# Reading the interface of a nanobody designed against ribonuclease 3

The starting design is a 124-residue nanobody (VHH) modelled on ribonuclease 3 from Verrucomicrobiota, an enzyme of the family that cuts double-stranded RNA. Nothing here is measured: the structures are computed, and each change in binding reflects how a predictive model rates the variant's interface.

Target sequence: MHPLEERIGYKFRNPLLLAEALTHPSLGHETQQRHFDNQRLEFLGDAILQLVITEYLFGHFGDQPEGQLTKLRSRLVSRDALKAHAAALDLGQFLLMGRGEEASGGRARISTLADAFEAVIGAIYLDGGLEKTRRFILAQAQQDLAQLAEEPVDINPKGHLQELLQSISPRSPVYEVLSQTGPEHDKRFVVQAVWEGIVLGKGYGRSKKQAETAAAEEAMELKRWKKAKRAVSPRDESVRKTDKIDRKKKSKS

Starting nanobody: QVQLVESVGGLVQPGDSLRLSCAASGPTPKYIIWAWFRQVPGKEREFVSHISWDGSTDYADSVEGRFTISRDSAKRTVYLQMNTLAPEDTAAYYCAAIYYEEDSRGYYLLGYSWGQGTLVTVSS

This is the structural model for those sequences.
């Protein structure tokens, strides 16, 4: 049994798949002998990883909108996340690579480790099938998935922005569509959140609601109301006619 | 560094048999998996068979029952006996030697050697 098989909890029936998954592309450049490498396995493993993680999020985060599920998935399958899983398996020490690549620190490189982790997924899938691969992926992601379940999720950024601003002034933010482009079934919206003459944030989305939500999220991140003392004064209404037009034209930043 | 020297393939008729051999020239690690692969131009390389240092064997479904892998440890040679050849067996055949080292944790991969390949043609 290869030591990595014990760490991953899977014993390969075809040991050549494990060998392929551990072979960095640089090895063939430095030897006269032909070697196969892990790139095709990485390509396959990426698809399986996406499937398994998407399936998990769909089933366990059923109250989350698609946009939030996409953000969660991006975190779980990011190159940094995959590198961390590879490091937990000590995967770098098992890689075969060319001398030049090794000398330049290849065994610890984020891209190398992330690619190797996906290649191992692809190899398990070809050797043992989807269910064993699902088990492996979820075991490696277990701590990340548990952390997501405990994190608060802001699914109402517009409401939170409104509550926060109402602690300062009775006026609510308004959302203005800056542009709407694309065909009827694939529109793109750009929206800005404006409060007391201040552009608080701008958002993009495939619907007006998505773009407004994104604008509110940016507004809460940038906190521009903290820099505009005069915008909270209700007495200064007589000056604002032309300012209101200018507010609609000004972009954030 | 280990060099693998393959026997000459050939042109045969459907139903014929052919035996390939592959020998390592030079020192090898103690633990070796010998394998055969084949490749039709423009297609993926296909696993054919392997034999481990403990004598255990495995075969691709497409060749099981027709092909037999064996080895001679004293000669550091692997063989592939190919019986009942068909046109779909036409390919370049490659031998490989996969090297392992034993330590307290198990057997871990050291590297590989590949042969140059030899053409086997089964006329249609």
């Amino acid at each position: 049994m290869h030591p990595l098989e014990e760490r991953i909890g899977y014993k390969f029936r075809n040991p050549l798949l494990l060998a392929e998954a551990l072979t960095h592309p640089s090895l063939g450049h430095e030897t006269q002998q032909r070697h196969f490498d892990n790139q095709r396995l990485e390509f396959l493993g990426d698809a399986i990883l996406q499937l398994v993680i998407t399936e998990y999020l769909f089933g366990h985060f059923g109250d989350q909108p698609e946009g939030q599920l996409t953000k969660l998935r991006s975190r779980l399958v990011s190159r940094d996340a995959l590198k961390a899983h590879a490091a937990a398996l000590d995967l770098g020490q098992f890689l075969l690579m060319g001398r030049g690549e090794e000398a330049s620190g290849g065994r610890a490189r984020i891209s190398t480790l992330a690619d190797a982790f996906e290649a191992v997924i692809g190899a398990i899938y070809l050797d043992g099938g989807l269910e064993k691969t699902r088990r492996f992926i979820l075991a490696q992601a277990q701590q990340d998935l548990a952390q997501l379940a405990e994190e608060p999720v802001d699914i109402n950024p517009k409401g939170h922005l409104q509550e926060l601003l109402q602690s300062i002034s009775p006026r609510s933010p308004v959302y203005e569509v800056l542009s709407q482009t694309g065909p009827e079934h694939d529109k793109r919206f750009v929206v800005q959140a404006v409060w007391e003459g201040i552009v608080l944030g701008k958002g993009y989305g495939r619907s007006k609601k998505q773009a407004e939500t994104a604008a509110a999220e940016e507004a809460m991140e940038l906190k521009r109301w903290k820099k505009a003392k005069r915008a909270v004064s209700p007495r200064d209404e007589s000056v604002r006619k032309t300012d209101k037009i200018d507010r609609k034209k000004k972009s954030k930043s | 560094q280990v060099q693998l020297v393959e026997s000459v393939g050939g042109l045969v008729q459907p139903g014929d048999s052919l035996r390939l051999s592959c020998a390592a020239s030079g020192p090898t690690p103690k633990y070796i998996i010998w394998a055969w692969f084949r490749q039709v131009p423009g297609k993926e390389r296909e696993f054919v068979s392997h034999i481990s240092w403990d004598g255990s064997t495995d075969y691709a479904d497409s060749v099981e029952g027709r092909f037999t892998i064996s080895r001679d440890s004293a000669k550091r040679t692997v063989y592939l006996q190919m019986n009942t050849l068909a046109p779909e067996d036409t390919a370049a055949y490659y031998c490989a030697a996969i090297y392992y080292e034993e330590d307290s944790r198990g057997y871990y991969l050291l590297g590989y050697s590949w042969g140059q390949g030899t053409l086997v043609t089964v006329s249609s």

Residues are numbered sequentially along each chain, not by an antibody scheme.

The nanobody sits on a largely nonpolar patch near the target's N-terminus. Its Ile33 and His50 rest on target Pro15, and its Phe37 and Ile98 on target Leu16. From CDR3, Leu109 and Tyr112 together cover target Ala19, Leu22, Thr23 and Leu96, while Tyr108 lies against target Pro3. Framework Glu44 forms a salt bridge with target Arg40.

Each variant is built on, and compared with, the best design so far, called the reference.

## 1. L109P

L109P, in CDR3, is a large predicted loss. The binder's leucine packs against target Ala19, Leu22 and Leu96, and its backbone hydrogen-bonds to target His2. With proline, the complex cannot be modelled confidently. Proline has a shorter reach, lacks a backbone NH and constrains the loop, any of which could undermine this anchor.

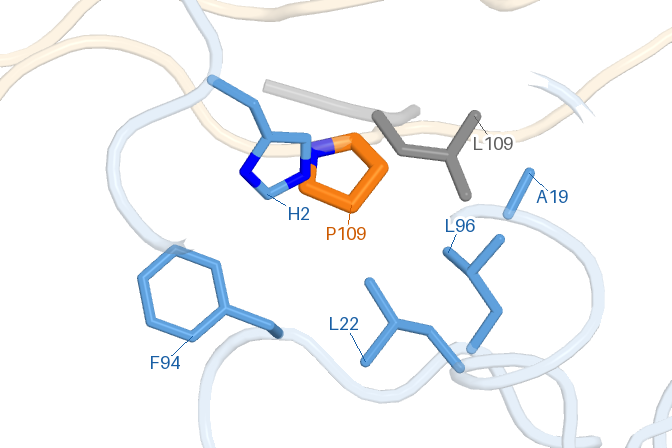
L109P near target His2, Ala19, Leu22 and Leu96, with the old side chain gray, the new one orange and target residues blue. Here and below, any dashes link polar atoms that lie close in one sampled model; the text follows the consensus of the predictions, so the two can differ.

## 2. I33F

I33F, in CDR1, is expected to hurt badly. Isoleucine sits against target Pro15, whereas phenylalanine yields no reliable placement of the binder. Both are hydrophobic, so shape is the likelier problem: a rigid ring may not fit the same space.

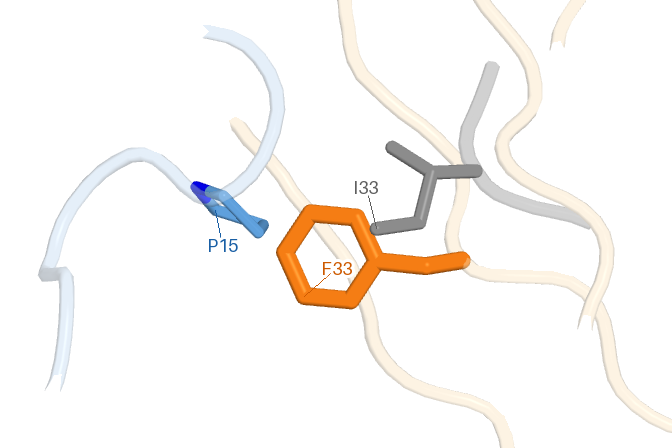
I33F beside target Pro15.

## 3. R105D

The CDR3 substitution R105D is far inferior by the score. The binder's Arg105 lies near target Arg7, so reversing its charge might seem to turn repulsion into attraction. Yet the model finds no convincing binding mode, and the original contacts do not explain why.

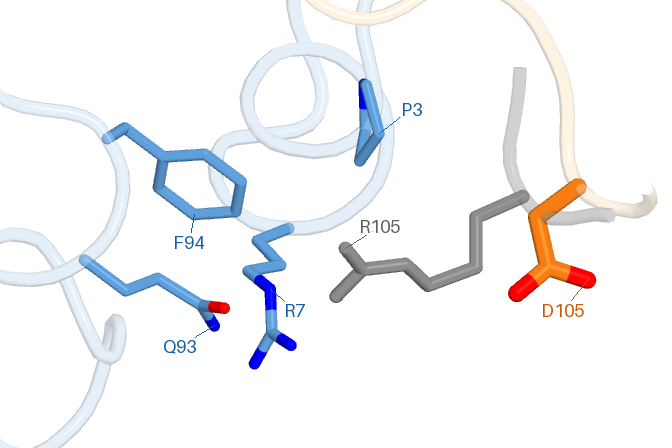
R105D laid onto the reference pose, near target Pro3, Arg7, Gln93 and Phe94.

## 4. Y100R+R105L

Y100R+R105L, both in CDR3, is predicted to be very harmful. The binder's Tyr100 only grazes target Pro15, and its Arg105 neighbours target Arg7. Moving the positive charge to position 100 and putting a hydrophobic group at 105 leaves the docking uncertain. Either substitution could be responsible.

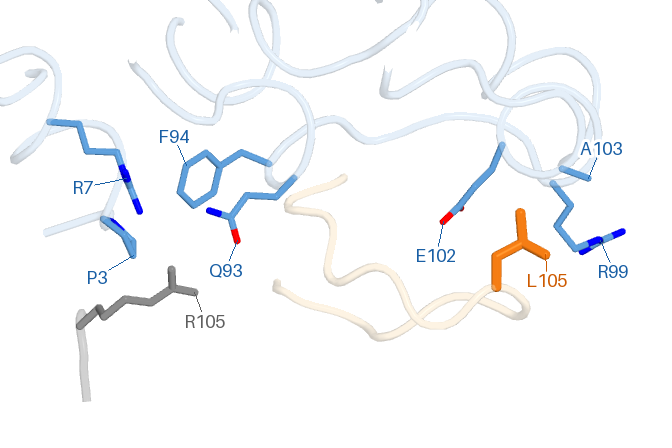
R105L laid onto the reference pose, near target Arg7, Gln93, Phe94 and Glu102.

## 5. L109F

L109F is expected to reduce affinity. Phenylalanine keeps leucine's packing on target Ala19 and Leu96, but loses target Leu22 and the backbone hydrogen bond to target His2. The binder shifts: its Tyr108 trades target Pro3 for Gln93, its Tyr112 leaves target Ala19, and its Glu44 salt bridge breaks. Together with the proline result, this suggests that leucine's branched shape suits the spot.

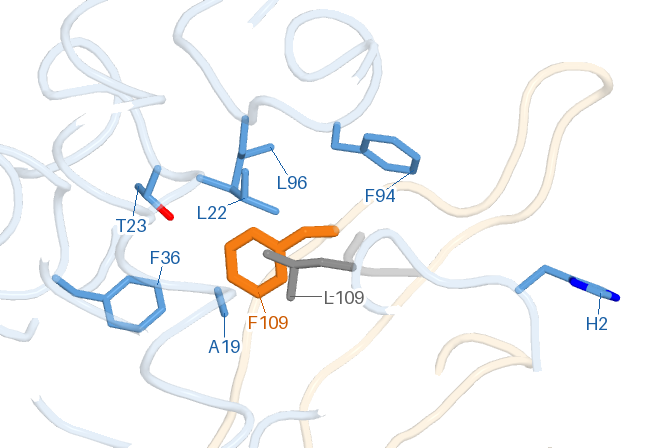
L109F among target His2, Ala19, Leu22 and Leu96.

## 6. L110M+Y112K

The CDR3 pair L110M+Y112K brings a steep predicted loss. The binder's Leu110 merely brushes target Leu96, but its Tyr112 packs on target Ala19, Thr23 and Leu96 and hydrogen-bonds to Thr23. The variant has no dependable pose. Placing lysine's charge on that mostly nonpolar surface is a plausible cause, though methionine may contribute.

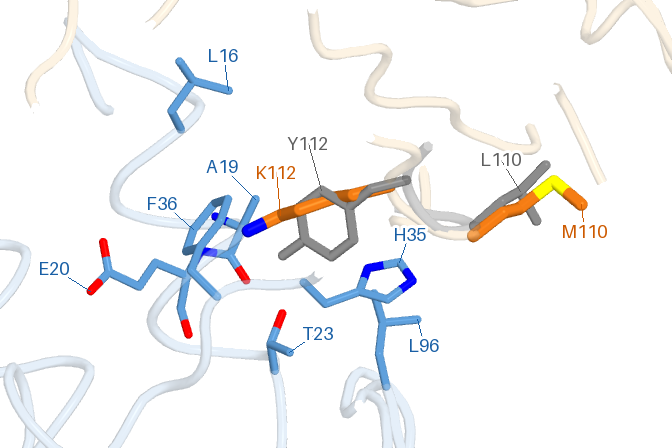
L110M+Y112K laid onto the reference pose, near target Ala19, Thr23, Phe36 and Leu96.

## 7. G111E+Y112K

G111E+Y112K is expected to hurt severely. The binder's Gly111 has only marginal contact with target Leu96, and the well-packed Tyr112 is again replaced. No trustworthy complex emerges. The shared lysine is the natural suspect, but it is not tested alone, and losing glycine could also restrict CDR3.

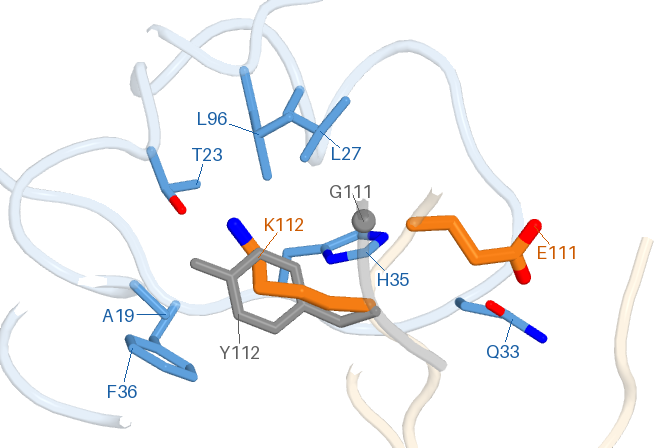
G111E+Y112K laid onto the reference pose, near target Ala19, Thr23, Phe36 and Leu96.

## 8. L110D

L110D is inferior by the score. Aspartate, like leucine, scarcely meets target Leu96, so the differences lie elsewhere. The binder's Tyr108 loses target Pro3 and its Tyr112 loses target Ala19, although its Arg105 also moves clear of target Arg7. The effect is probably indirect, through how the loop sits.

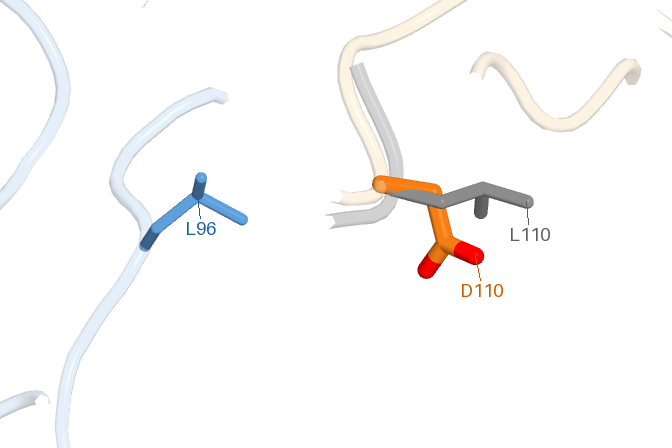
L110D beside target Leu96.

## 9. H50F

H50F, in CDR2, is predicted to be strongly harmful. Histidine packs on target Pro15, and with phenylalanine the binder cannot be placed with confidence. The new ring is somewhat larger and cannot hydrogen-bond, so either size or polarity may matter.

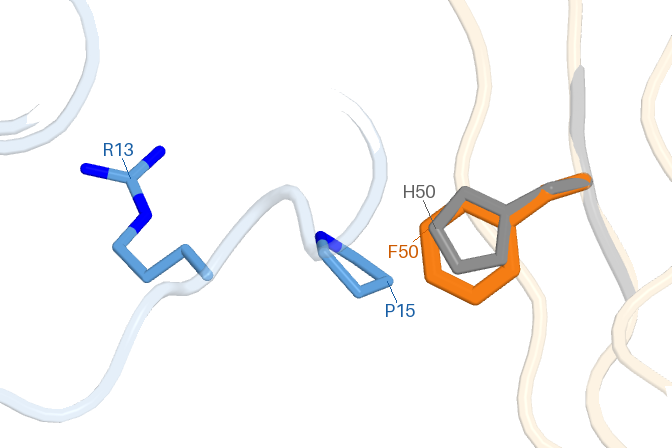
H50F laid onto the reference pose, beside target Arg13 and Pro15.

## 10. Y100K+R105S

Y100K+R105S is expected to reduce affinity sharply. Lysine replaces the tyrosine at the edge of target Pro15, serine replaces the arginine near target Arg7, and the binding mode becomes uncertain. The two effects cannot be separated, but no variant lacking the binder's Arg105 has held a credible pose. The starting design remains the reference.

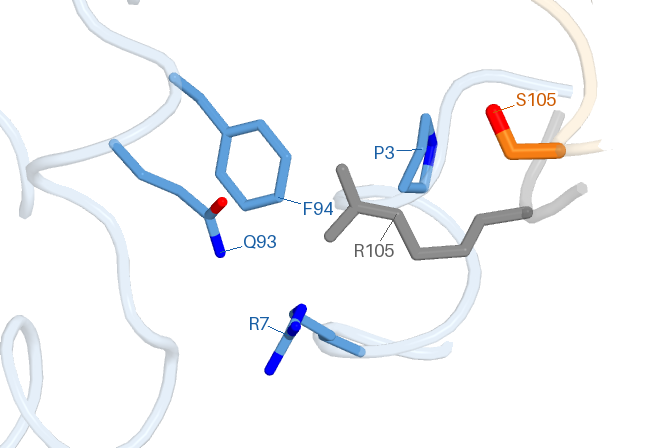
R105S laid onto the reference pose, near target Pro3, Arg7, Gln93 and Phe94.

## 11. Y107W

Y107W, in CDR3, is a large predicted gain. Tyrosine contributes a backbone-to-backbone hydrogen bond with target Met1, whereas tryptophan packs against target Pro3 and Phe94. Its broad indole ring plausibly suits these two nonpolar rings.

The binder also shifts. Its Phe47 now packs on target Arg13 and Pro15, its His50 reaches target Arg13, and its Arg105 leaves target Arg7. The Glu44 salt bridge and Tyr108's contact with target Pro3 are given up. This variant becomes the reference.

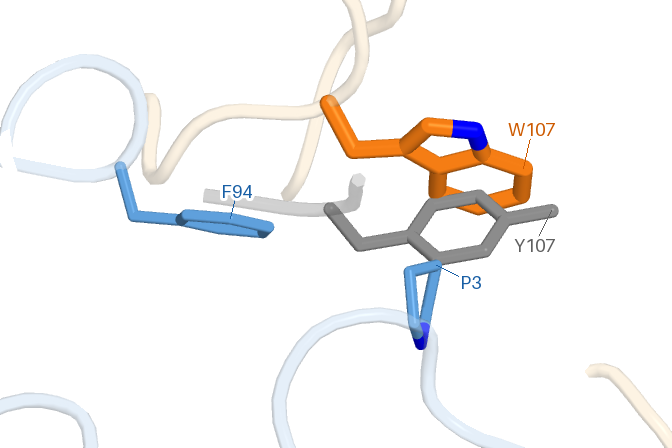
Y107W beside target Pro3 and Phe94, with the old binder laid onto the new pose.

## 12. L110D

On the Trp107 background, L110D is expected to enhance affinity. Both side chains make only glancing contact with target Leu96, so the contacts offer no explanation. The same substitution is a predicted loss in variant 8, which suggests that its value depends on the surrounding loop and pose. Asp110 is carried forward with Trp107.

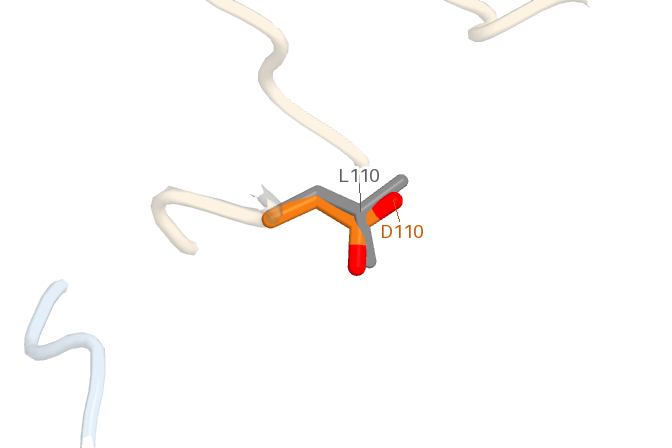
L110D, with no target residue close enough to be drawn.

## 13. D110V

D110V is far inferior by the score. Valine, like aspartate, hardly reaches target Leu96. The binder gains hydrogen bonds from Arg105 to target Gln93 and from Tyr112 to target Thr23. It loses those from Ser56 to target Lys11 and from Tyr100 to target His2, along with Phe47's packing on target Pro15. Position 110 again seems to act at a distance, and Asp110 stays.

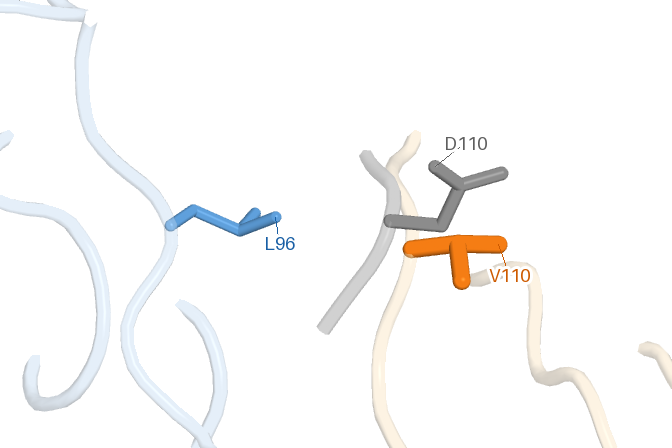
D110V beside target Leu96.

## 14. I32V+Y112V

I32V+Y112V is predicted to be helpful. Binder position 32, in CDR1, has no persistent target contact with either side chain. At 112, tyrosine packs on target Phe36 and Leu96, while valine keeps Phe36 and exchanges Leu96 for Leu16. The binder's Trp107 adds packing on target His2 and a backbone hydrogen bond to target Gln93. A compact nonpolar residue evidently fits at 112 in this pose, but neither substitution can be credited alone. Both are kept.

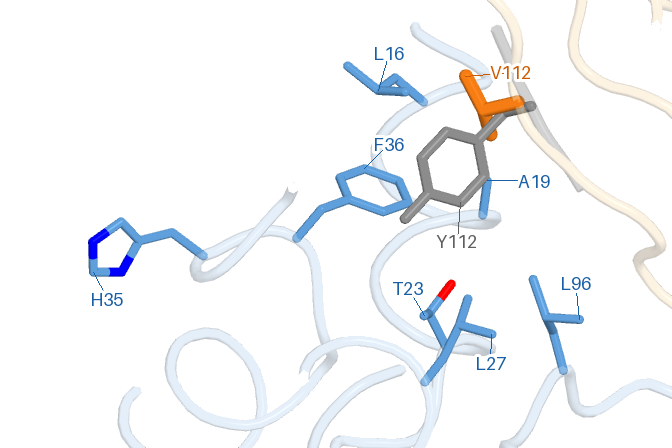
Y112V near target Leu16, Phe36 and Leu96.

## The resulting design

Variant 14 is the best overall, carrying I32V+Y107W+L110D+Y112V. It is far superior to the start by the score, and its interface is modelled with confidence.

Final nanobody: QVQLVESVGGLVQPGDSLRLSCAASGPTPKYVIWAWFRQVPGKEREFVSHISWDGSTDYADSVEGRFTISRDSAKRTVYLQMNTLAPEDTAAYYCAAIYYEEDSRGWYLDGVSWGQGTLVTVSS

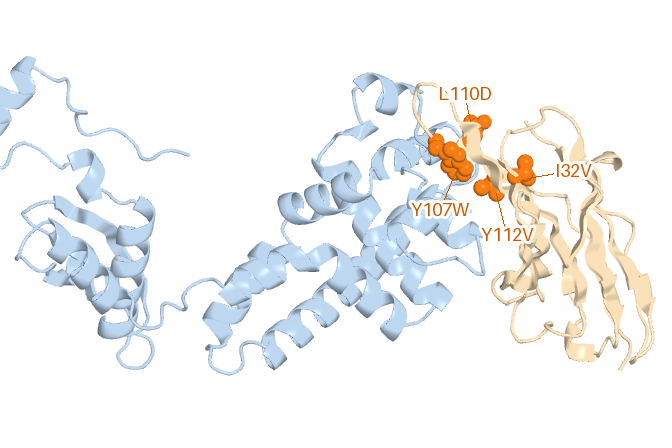
The whole final complex, with the target pale blue, the binder pale orange and side chains that differ from the start as orange spheres.

## What this target wants from a binder

The predictions favor a well-fitted nonpolar core. The binder's Trp107 spreads over target His2, Pro3 and Phe94, and its Leu109 covers target Ala19, Leu22 and Leu96. Its Ile33, Phe47, His50 and Ile98 surround target Pro15, while its Phe37, Ile98, Val112 and Trp114 meet target Leu16.

Complementary charges border this core in the final model. The binder's Asp58, Asp61 and Glu64 form salt bridges with target Arg13, though none is tested by substitution. Its Arg105 pairs with target Glu102 and appears worth keeping. Aspartate is favored at binder position 110, but only once Trp107 is present.

The predictions argue against phenylalanine at binder positions 33, 50 and 109, proline at 109 and valine at 110. Lysine at 112 and positive charge at 100 also look unfavorable, though each appears only in paired substitutions.